Antibody Fv variants against NAD(P)H-quinone oxidoreductase subunit I

The target is NAD(P)H-quinone oxidoreductase subunit I, chloroplastic, from the Terrabacteria group.

Target sequence, possibly a single domain: MAKVTINEDACKGCGLCTTACPKGIVKIAEERLNVKGFRPAEVVDMDKCIGCAFCATICPDAVIKVEK

Starting Fv, with heavy (H:) and light (L:) chains each numbered sequentially: VH: EVQLLESGGGLVQPGGSLRLSCAASGFTFSNYRMSWVRQAPGKGLEWVSSIKRLDILTYYADSVKGRFTISRDNSKNTLYLQMNSLRAEDTAVYYCARTDRGIDEDEDDTPVWGQGTTVTVSS VL: QAVLTQPASLSASPGASASLTCTLRSGINVGVSIVYWYQQKPGSPPQYLLRYFSDSDKQQGSGVPSRFSGSKDASANAGILLISGLQSEDEADYYCMIEQPVYLVFGGGTKLTVL

Structure prediction before any mutation:
């Protein structure tokens, strides 16, 4: 079962991961801010994750971990 | 109802330039990643370039990087490919394609391709 | 090594089945890939057939007959397009495709001949 973990406190909210997800389940938080004042990335429907790791691959800050 | 129509192909000498256009209709163009895919005579399909919903996020095949520029005008629902420094191996039919999901999960993610426009690079 | 490998040609009789393979390069796991299939007839653009991730996560293209189906062979690291009940109009080139984070990858295509 695939699982995505995002280190939200290190995420700068660049949005690249949202453009790489083939299932459209990676989003930028609408109102929540992390400790550095950025809107972090989040997964909105983990059950649809296919474990491809595209979001982790594209992240310039290396804050995303994908487990199969 | 979803349609993509390419134009701007033609005959050009090596080193020349062409600009391809792709007119889109029947969907919310600005929400989708768009791609150019080409096919040389008698050959297979080759990805050329993609542009994400934000026009600054552009990606290119190594074979065209530095020579081709993809762009979009969301107010005109039009995708472009500026091709400079053309070579004989760029001779192909160029297809405009919508190949993946838009930003909204309610939107159709079925692939759509245009009819293609032919580029011939020849002395 | 090509990212996606397809046999160049395949022949089968009308009414039979054809199994077209799309083998992924080592390092890309078919089990976590969505495999897309396209049909192309001479003089025409490619037409979307279907995509397959799993039996519960797949899509048939609009108007594509149910005799076209997708599957995977995990031991071969391959996507499979099965065409059953072959008809003469199924004679065409068939391409597989997978998406990568920033680019698309096509197989070299298989020419299916129905004799």
């Amino acid at each position: 079962m695939a699982k995505v973990t995002i280190n939200e406190d290190a995420c700068k909210g660049c949005g690249l991961c949202t453009t790489a997800c083939p299932k459209g389940i990676v989003k930028i938080a609408e109102e929540r801010l992390n400790v550095k004042g950025f809107r972090p990335a989040e997964v909105v429907d983990m059950d649809k994750c296919i474990g491809c790791a595209f979001c982790a691959t594209i992240c310039p800050d290396a804050v995303i971990k994908v487990e199969k | 109802e979803v349609q993509l129509l390419e134009s701007g192909g033609g005959l050009v000498q090596p080193g020349g330039s062409l600009r391809l256009s792709c007119a889109a209709s029947g969907f919310t163009f600005s929400n989708y990643r768009m791609s150019w895919v080409r096919q040389a005579p008698g050959k297979g399909l080759e990805w050329v370039s993609s542009i994400k919903r934000l026009d600054i996020l552009t990606y290119y095949a190594d074979s065209v990087k530095g020579r081709f520029t993809i762009s979009r005008d969301n107010s005109k629902n039009t995708l472009y490919l500026q091709m400079n420094s053309l070579r004989a191996e760029d001779t192909a039919v160029y297809y405009c394609a919508r190949t993946d999901r838009g930003i909204d999960e309610d939107e159709d993610d079925t692939p759509v391709w245009g009819q293609g426009t032919t580029v011939t690079v020849s002395s | 090594q090509a990212v996606l490998t397809q046999p160049a040609s395949l022949s089968a009789s009308p009414g039979a089945s054809a199994s077209l393979t799309c083998t992924l390069r080592s390092g890309i796991n078919v089990g976590v890939s969505i495999v897309y299939w396209y049909q192309q007839k001479p003089g025409s653009p490619p037409q979307y057939l279907l995509r397959y991730f799993s039996d519960s996560d797949k899509q048939q293209g609009s108007g594509v007959p149910s005799r076209f189906s997708g599957s995977k062979d995990a031991s071969a690291n391959a996507g499979i397009l099965l065409i059953s009940g072959l008809q003469s109009e199924d004679e065409a080139d068939y391409y597989c495709m997978i998406e990568q984070p920033v680019y698309l990858v096509f197989g070299g295509g298989t020419k299916l001949t129905v004799l």

All structures and effects described here are model predictions that have not been checked by experiment.

1. The first candidate combines H:R101H in CDR-H3 with L:P101S in CDR-L3, and in silico it falls far below the template, meaning the best design so far. In the template, H:Arg101 rests against target Lys23, and L:Pro101 against target Phe54 and Thr57. The mutant cannot be placed reliably on the target. Shortening the arginine or losing the rigid, nonpolar proline ring could each be responsible.

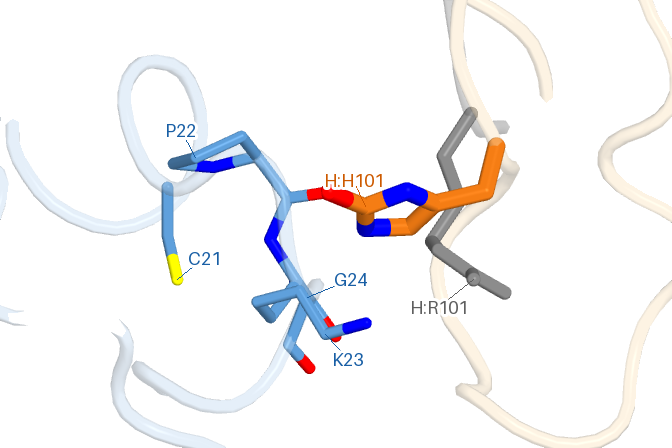
H:R101H beside target Cys21, Pro22, Lys23 and Gly24, with the old side chain gray, the new one orange and target residues blue. These views use one predicted model apiece and draw its polar contacts as dashes; only those that persist from model to model count as bonds in the text.

2. L:I34K, in CDR-L1, has a strongly negative predicted effect. L:Ile34 makes a hydrophobic contact with target Ile50, whereas the lysine variant has no dependable binding orientation. A likely reason is the cost of putting a positive charge against a nonpolar side chain, with target Lys23 also nearby.

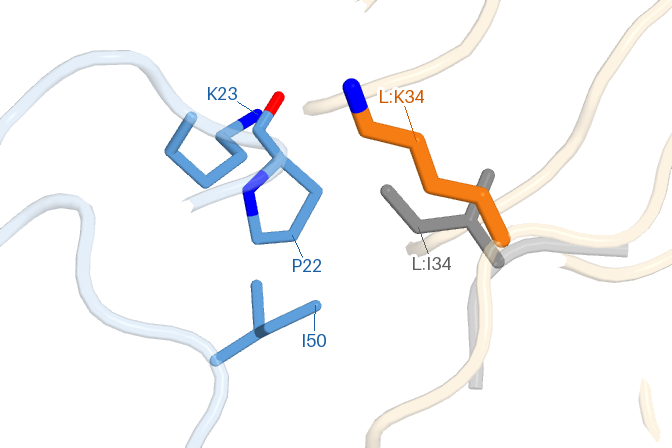
L:I34K superimposed on the template's pose, with target Pro22, Lys23 and Ile50.

3. With L:E99R and L:Q100F in CDR-L3, the candidate underperforms by a wide margin in silico. Both original residues only graze target Phe54, and L:Glu99 also brushes target Pro22. The mutant complex is too uncertain for its contacts to be read. The charge reversal or the added bulk may disturb the loop, but their effects cannot be separated.

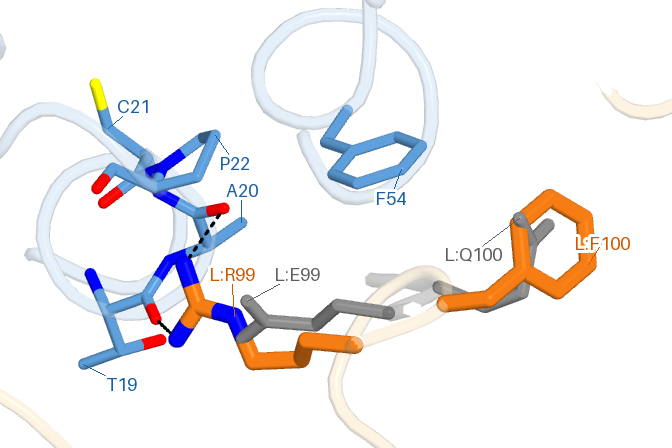
L:E99R and L:Q100F with target Thr19, Ala20, Cys21, Pro22 and Phe54.

4. Pairing H:E105D in CDR-H3 with L:P101Y gives a large negative predicted effect. H:Glu105 has only a marginal contact with target Lys27, while L:Pro101 sits against target Phe54 and Thr57. No credible arrangement emerges for the mutant. Replacing the proline is a feature shared with candidate 1, which casts suspicion on it, although neither candidate isolates that change.

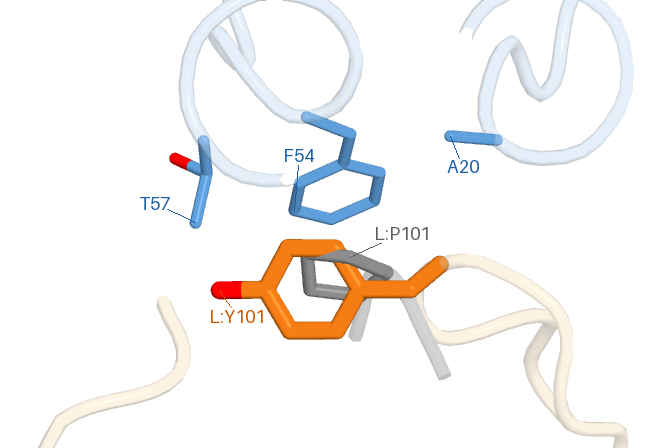
L:P101Y with target Ala20, Phe54 and Thr57.

5. The CDR-L1 mutation L:V32N greatly underperforms the template in silico. L:Val32 lies against Gly51 and Cys52 in a target loop, and with asparagine the Fv has no well-defined position. This patch probably suits a compact nonpolar group better than an amide, which needs hydrogen-bond partners once it leaves water.

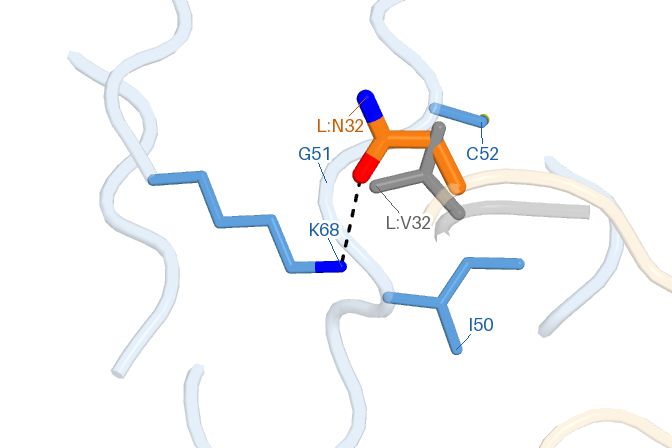
L:V32N with target Ile50, Gly51, Cys52 and Lys68.

6. H:I103D and H:E105Q, both in CDR-H3, together outperform the template in silico. H:Asp103 keeps the hydrogen bond that isoleucine makes to target Lys27, as this bond uses the binder's backbone. Where H:Glu105 merely skims target Lys27, H:Gln105 settles against target Gly24 and Ile25 and hydrogen-bonds to target Lys48. These contacts suggest that the neutral amide fits well here, though the aspartate may also contribute. Both mutations enter the template.

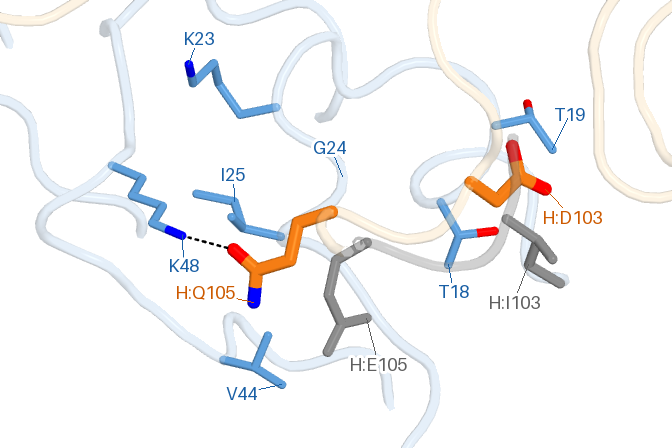
H:E105Q and H:I103D with target Thr18, Thr19, Lys23, Gly24, Ile25, Val44 and Lys48.

7. For L:V32R with L:E99I, the predicted effect is negative. L:Arg32 retains valine's contact with target Gly51 and reaches target Lys68, hydrogen-bonding to its backbone, but gives up target Cys52. L:Ile99 only brushes target Phe54, without glutamate's faint contact with target Pro22. Elsewhere, H:Leu57 gains a contact with target Thr19. The new interactions may not repay the loss of valine's close fit, but either mutation could be at fault.

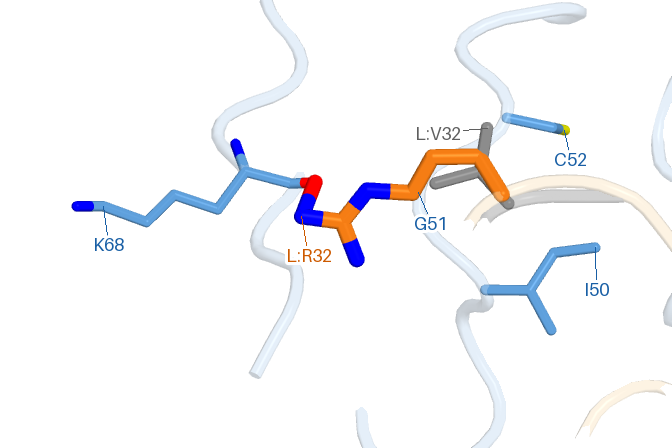
L:V32R with target Ile50, Gly51, Cys52 and Lys68.

8. L:E99L alone has a positive predicted effect and joins the template. Leucine, like glutamate, makes only glancing contact with target Pro22 and Phe54, so the contacts do not explain the gain. Removing a charge beside these nonpolar rings may help. If so, any similar benefit from isoleucine in candidate 7 is outweighed by its different shape or by the accompanying mutation.

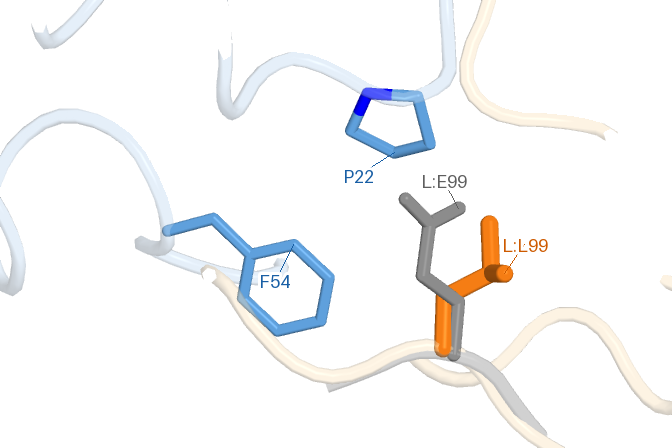
L:E99L with target Pro22 and Phe54.

9. In CDR-L2, L:F53W underperforms in silico. Tryptophan lies against target Ile50 just as phenylalanine does, and H:Arg101 adds a contact with target Pro22. No lost contact accounts for the decline, though the larger indole ring may fit less comfortably beside the target's isoleucine.

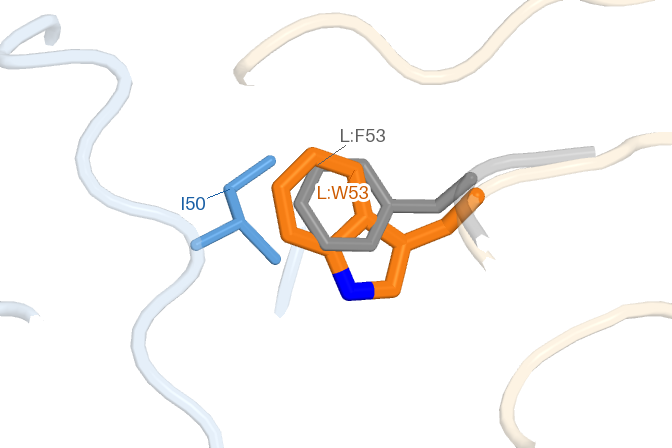
L:F53W with target Ile50.

10. The candidate carrying H:R33N in CDR-H1 outperforms the template in silico and replaces it. H:Arg33 hydrogen-bonds to the backbone of target Thr19 in the starting design, but by this stage hardly meets that residue. H:Asn33 makes the backbone bond again. In addition, H:Arg101 and L:Ile34 gain contacts with target Pro22, and L:Val32 with target Lys68. The short amide may supply the bond while letting the other loops sit closer.

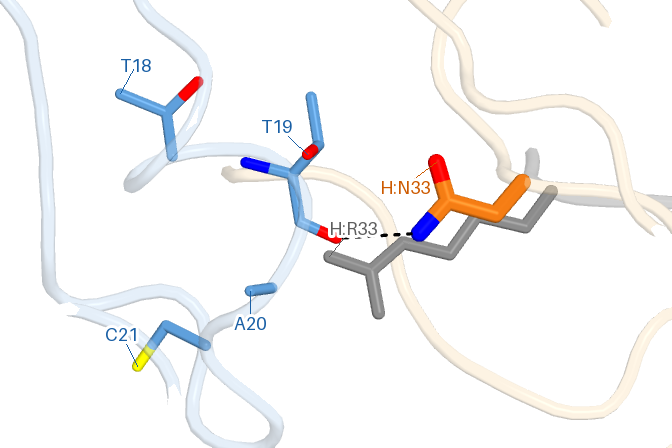
H:R33N with target Thr18, Thr19, Ala20 and Cys21.

11. The predicted effect of H:L54D, in CDR-H2, is negative. H:Leu54 covers target Gly15 and Thr19, whereas aspartate makes no consistent contact with the target. A short, charged side chain presumably prefers water and cannot replace the nonpolar surface that leucine lays against the start of this target helix.

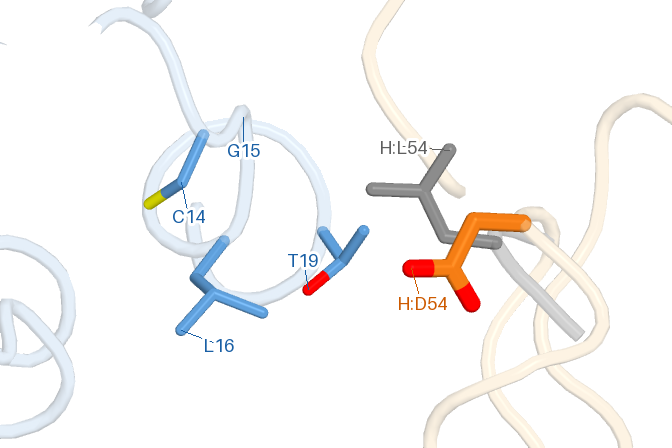
H:L54D with target Cys14, Gly15, Leu16 and Thr19.

12. L:G31A, in CDR-L1, is about neutral in silico and is not carried forward. L:Gly31 has a faint contact with target Lys68, and alanine has no persistent partner. The position appears peripheral enough that an extra methyl group matters little.

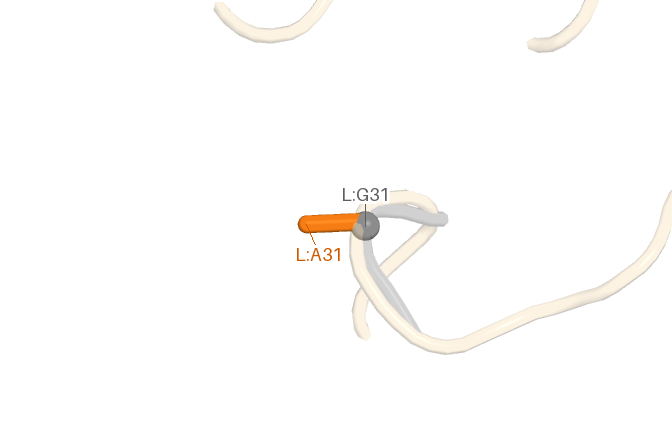
L:G31A, with no target residue near enough to be drawn.

13. Combining H:G102Y in CDR-H3 with L:F53W has a strongly negative predicted effect. H:Gly102 just reaches target Gly24, but tyrosine finds no stable contact. L:Trp53 still meets target Ile50, while H:Arg53 loses its packing against target Thr19. The drop exceeds that of L:F53W alone on an earlier template, which suggests an added cost from tyrosine, perhaps because the loop needs glycine's small size or backbone freedom.

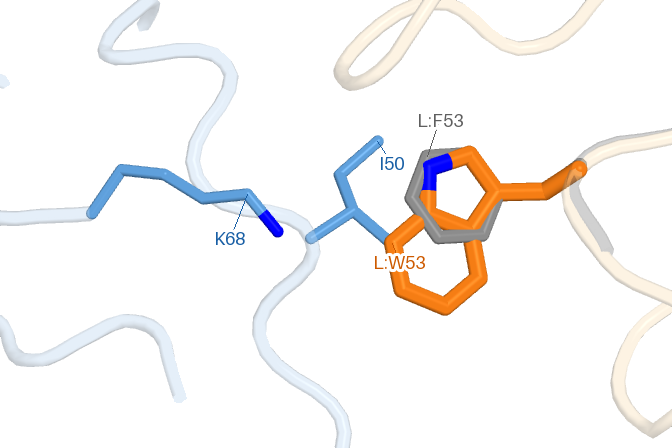
L:F53W with target Ile50 and Lys68.

14. L:P101I underperforms the template in silico. Isoleucine keeps proline's contacts with target Phe54 and Thr57 and adds target Ile58, while H:Leu54 gains target Leu16. However, L:Val102 loses target Ile58, L:Ile34 loses target Pro22, and H:Lys52 no longer bonds to the backbone of target Thr19. Proline may hold CDR-L3 in a shape that suits the wider interface, which would also fit candidates 1 and 4.

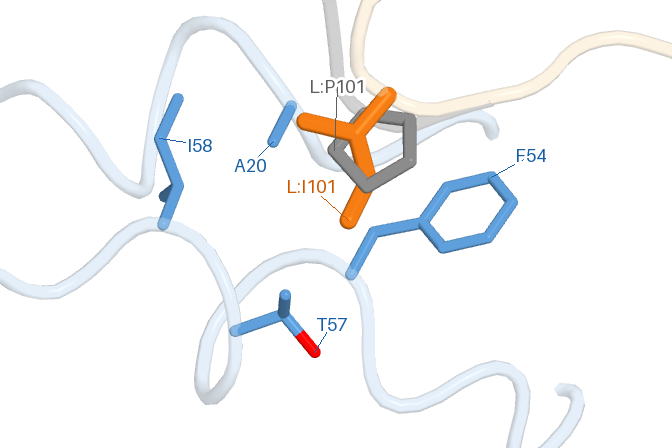
L:P101I with target Ala20, Phe54, Thr57 and Ile58.

15. With L:I34L in CDR-L1 and L:V102Y in CDR-L3, predicted performance is essentially unchanged, and the template stays. L:Leu34 preserves the contacts with target Pro22 and Ile50. L:Tyr102 keeps valine's contact with target Ile58 and also leans on target Thr57, hydrogen-bonding to its backbone. H:Leu54 gains target Leu16, but H:Lys52 loses its bond to the backbone of target Thr19, so gains and losses may cancel.

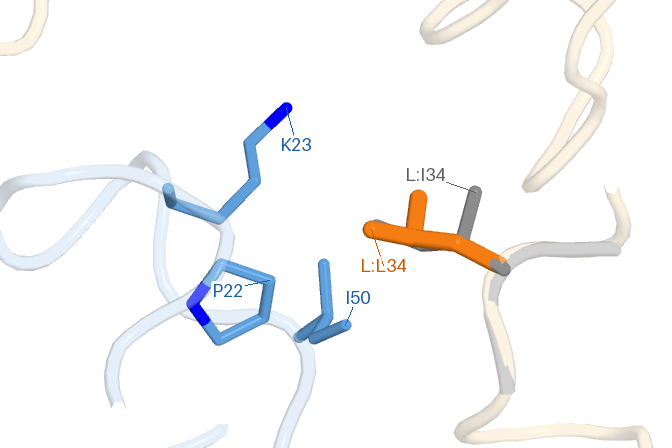
L:I34L with target Pro22, Lys23 and Ile50.

16. H:Y59W, in CDR-H2, has a negative predicted effect. H:Tyr59 lightly touches target Ile58, and tryptophan holds no lasting contact. So small a loss hardly explains the result, and the bulkier ring may instead fit poorly among neighboring binder residues.

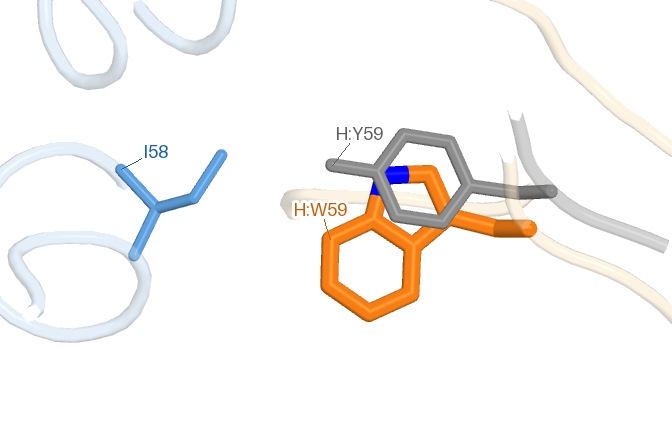
H:Y59W with target Ile58.

17. The CDR-H2 mutation H:L57F performs about level with the template in silico and is not adopted. Phenylalanine takes over leucine's contact with target Leu16, and L:Pro101 picks up target Ile58. This spot on the target helix seems to accept either an aliphatic or an aromatic partner.

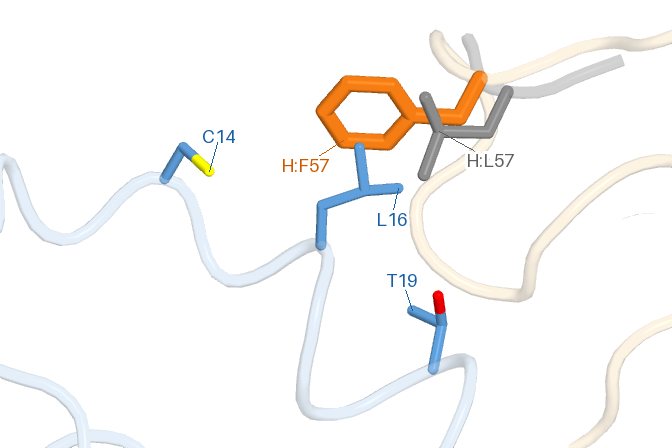
H:L57F with target Cys14, Leu16 and Thr19.

18. L:D57L, in CDR-L2, underperforms severely in silico. L:Asp57 forms a salt bridge with target Lys23, whereas leucine only grazes that lysine and target Ile50. L:Ile34 also loses target Pro22. A new salt bridge between H:Asp103 and target Lys27 does not compensate, suggesting that the charge pair at target Lys23 is particularly valuable.

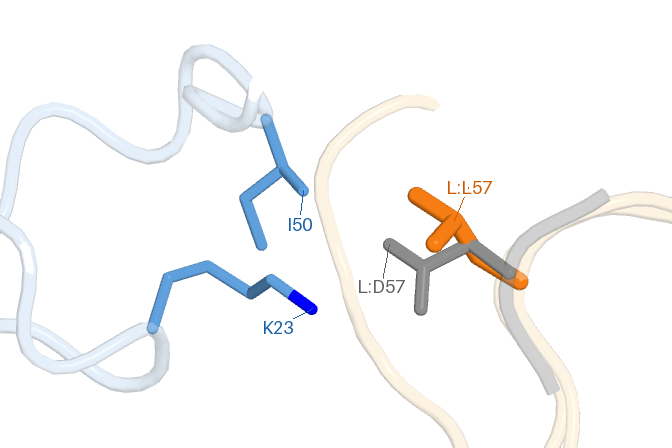
L:D57L with target Lys23 and Ile50.

The best design overall is candidate 10, which carries H:R33N, H:I103D, H:E105Q and L:E99L. It far outperforms the starting design in silico, and its interface is predicted with moderate confidence.

Final sequence: VH: EVQLLESGGGLVQPGGSLRLSCAASGFTFSNYNMSWVRQAPGKGLEWVSSIKRLDILTYYADSVKGRFTISRDNSKNTLYLQMNSLRAEDTAVYYCARTDRGDDQDEDDTPVWGQGTTVTVSS VL: QAVLTQPASLSASPGASASLTCTLRSGINVGVSIVYWYQQKPGSPPQYLLRYFSDSDKQQGSGVPSRFSGSKDASANAGILLISGLQSEDEADYYCMILQPVYLVFGGGTKLTVL

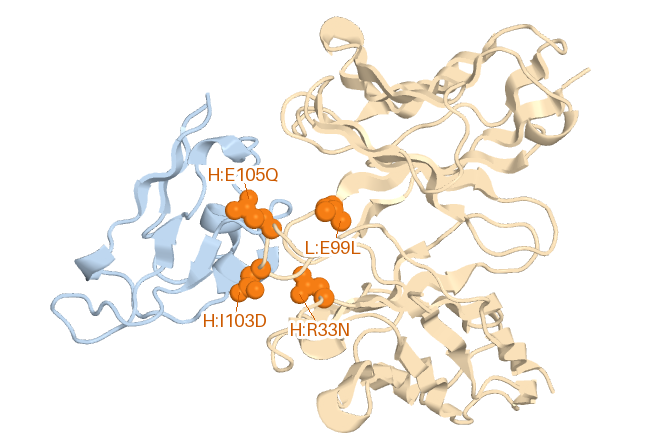
The whole final complex, with the target pale blue, the binder pale orange and side chains that differ from the start as orange spheres.

On the heavy chain, the predictions favor hydrogen bonding and nonpolar cover around the target helix containing Thr19. H:Asn33, preferred over arginine, bonds to that threonine's backbone, as does H:Lys52, while H:Arg53 bonds to target Thr18. H:Leu54 covers target Gly15 and Thr19, and either leucine or phenylalanine at H:57 suits target Leu16. CDR-H3 holds the adjoining loop and strand: H:Arg101 bonds to the backbone of target Pro22 and Lys23, the backbone of H:Asp103 to target Lys27, and H:Gln105 to target Gly24 and Lys48. The aspartate and glutamine are supported only as a pair.

On the light chain, the predictions favor an acidic side chain at L:57 facing target Lys23, along with nonpolar residues of moderate size. L:Val32 covers target Gly51 and Cys52, L:Ile34 and L:Phe53 meet target Ile50, and L:Pro101 and L:Val102 lie along the target helix bearing Phe54, Thr57 and Ile58. Leucine is preferred to glutamate at L:99, and leucine at L:34 with tyrosine at L:102 is tolerated.

The predictions argue against removing the L:Asp57 salt bridge, putting polar or charged groups at L:32, L:34 or H:54, and enlarging L:Phe53 or H:Tyr59 to tryptophan. They also favor keeping L:Pro101 and, less certainly, H:Gly102. Extra contacts at one position do not guarantee better predicted binding, especially when others are lost elsewhere in the interface.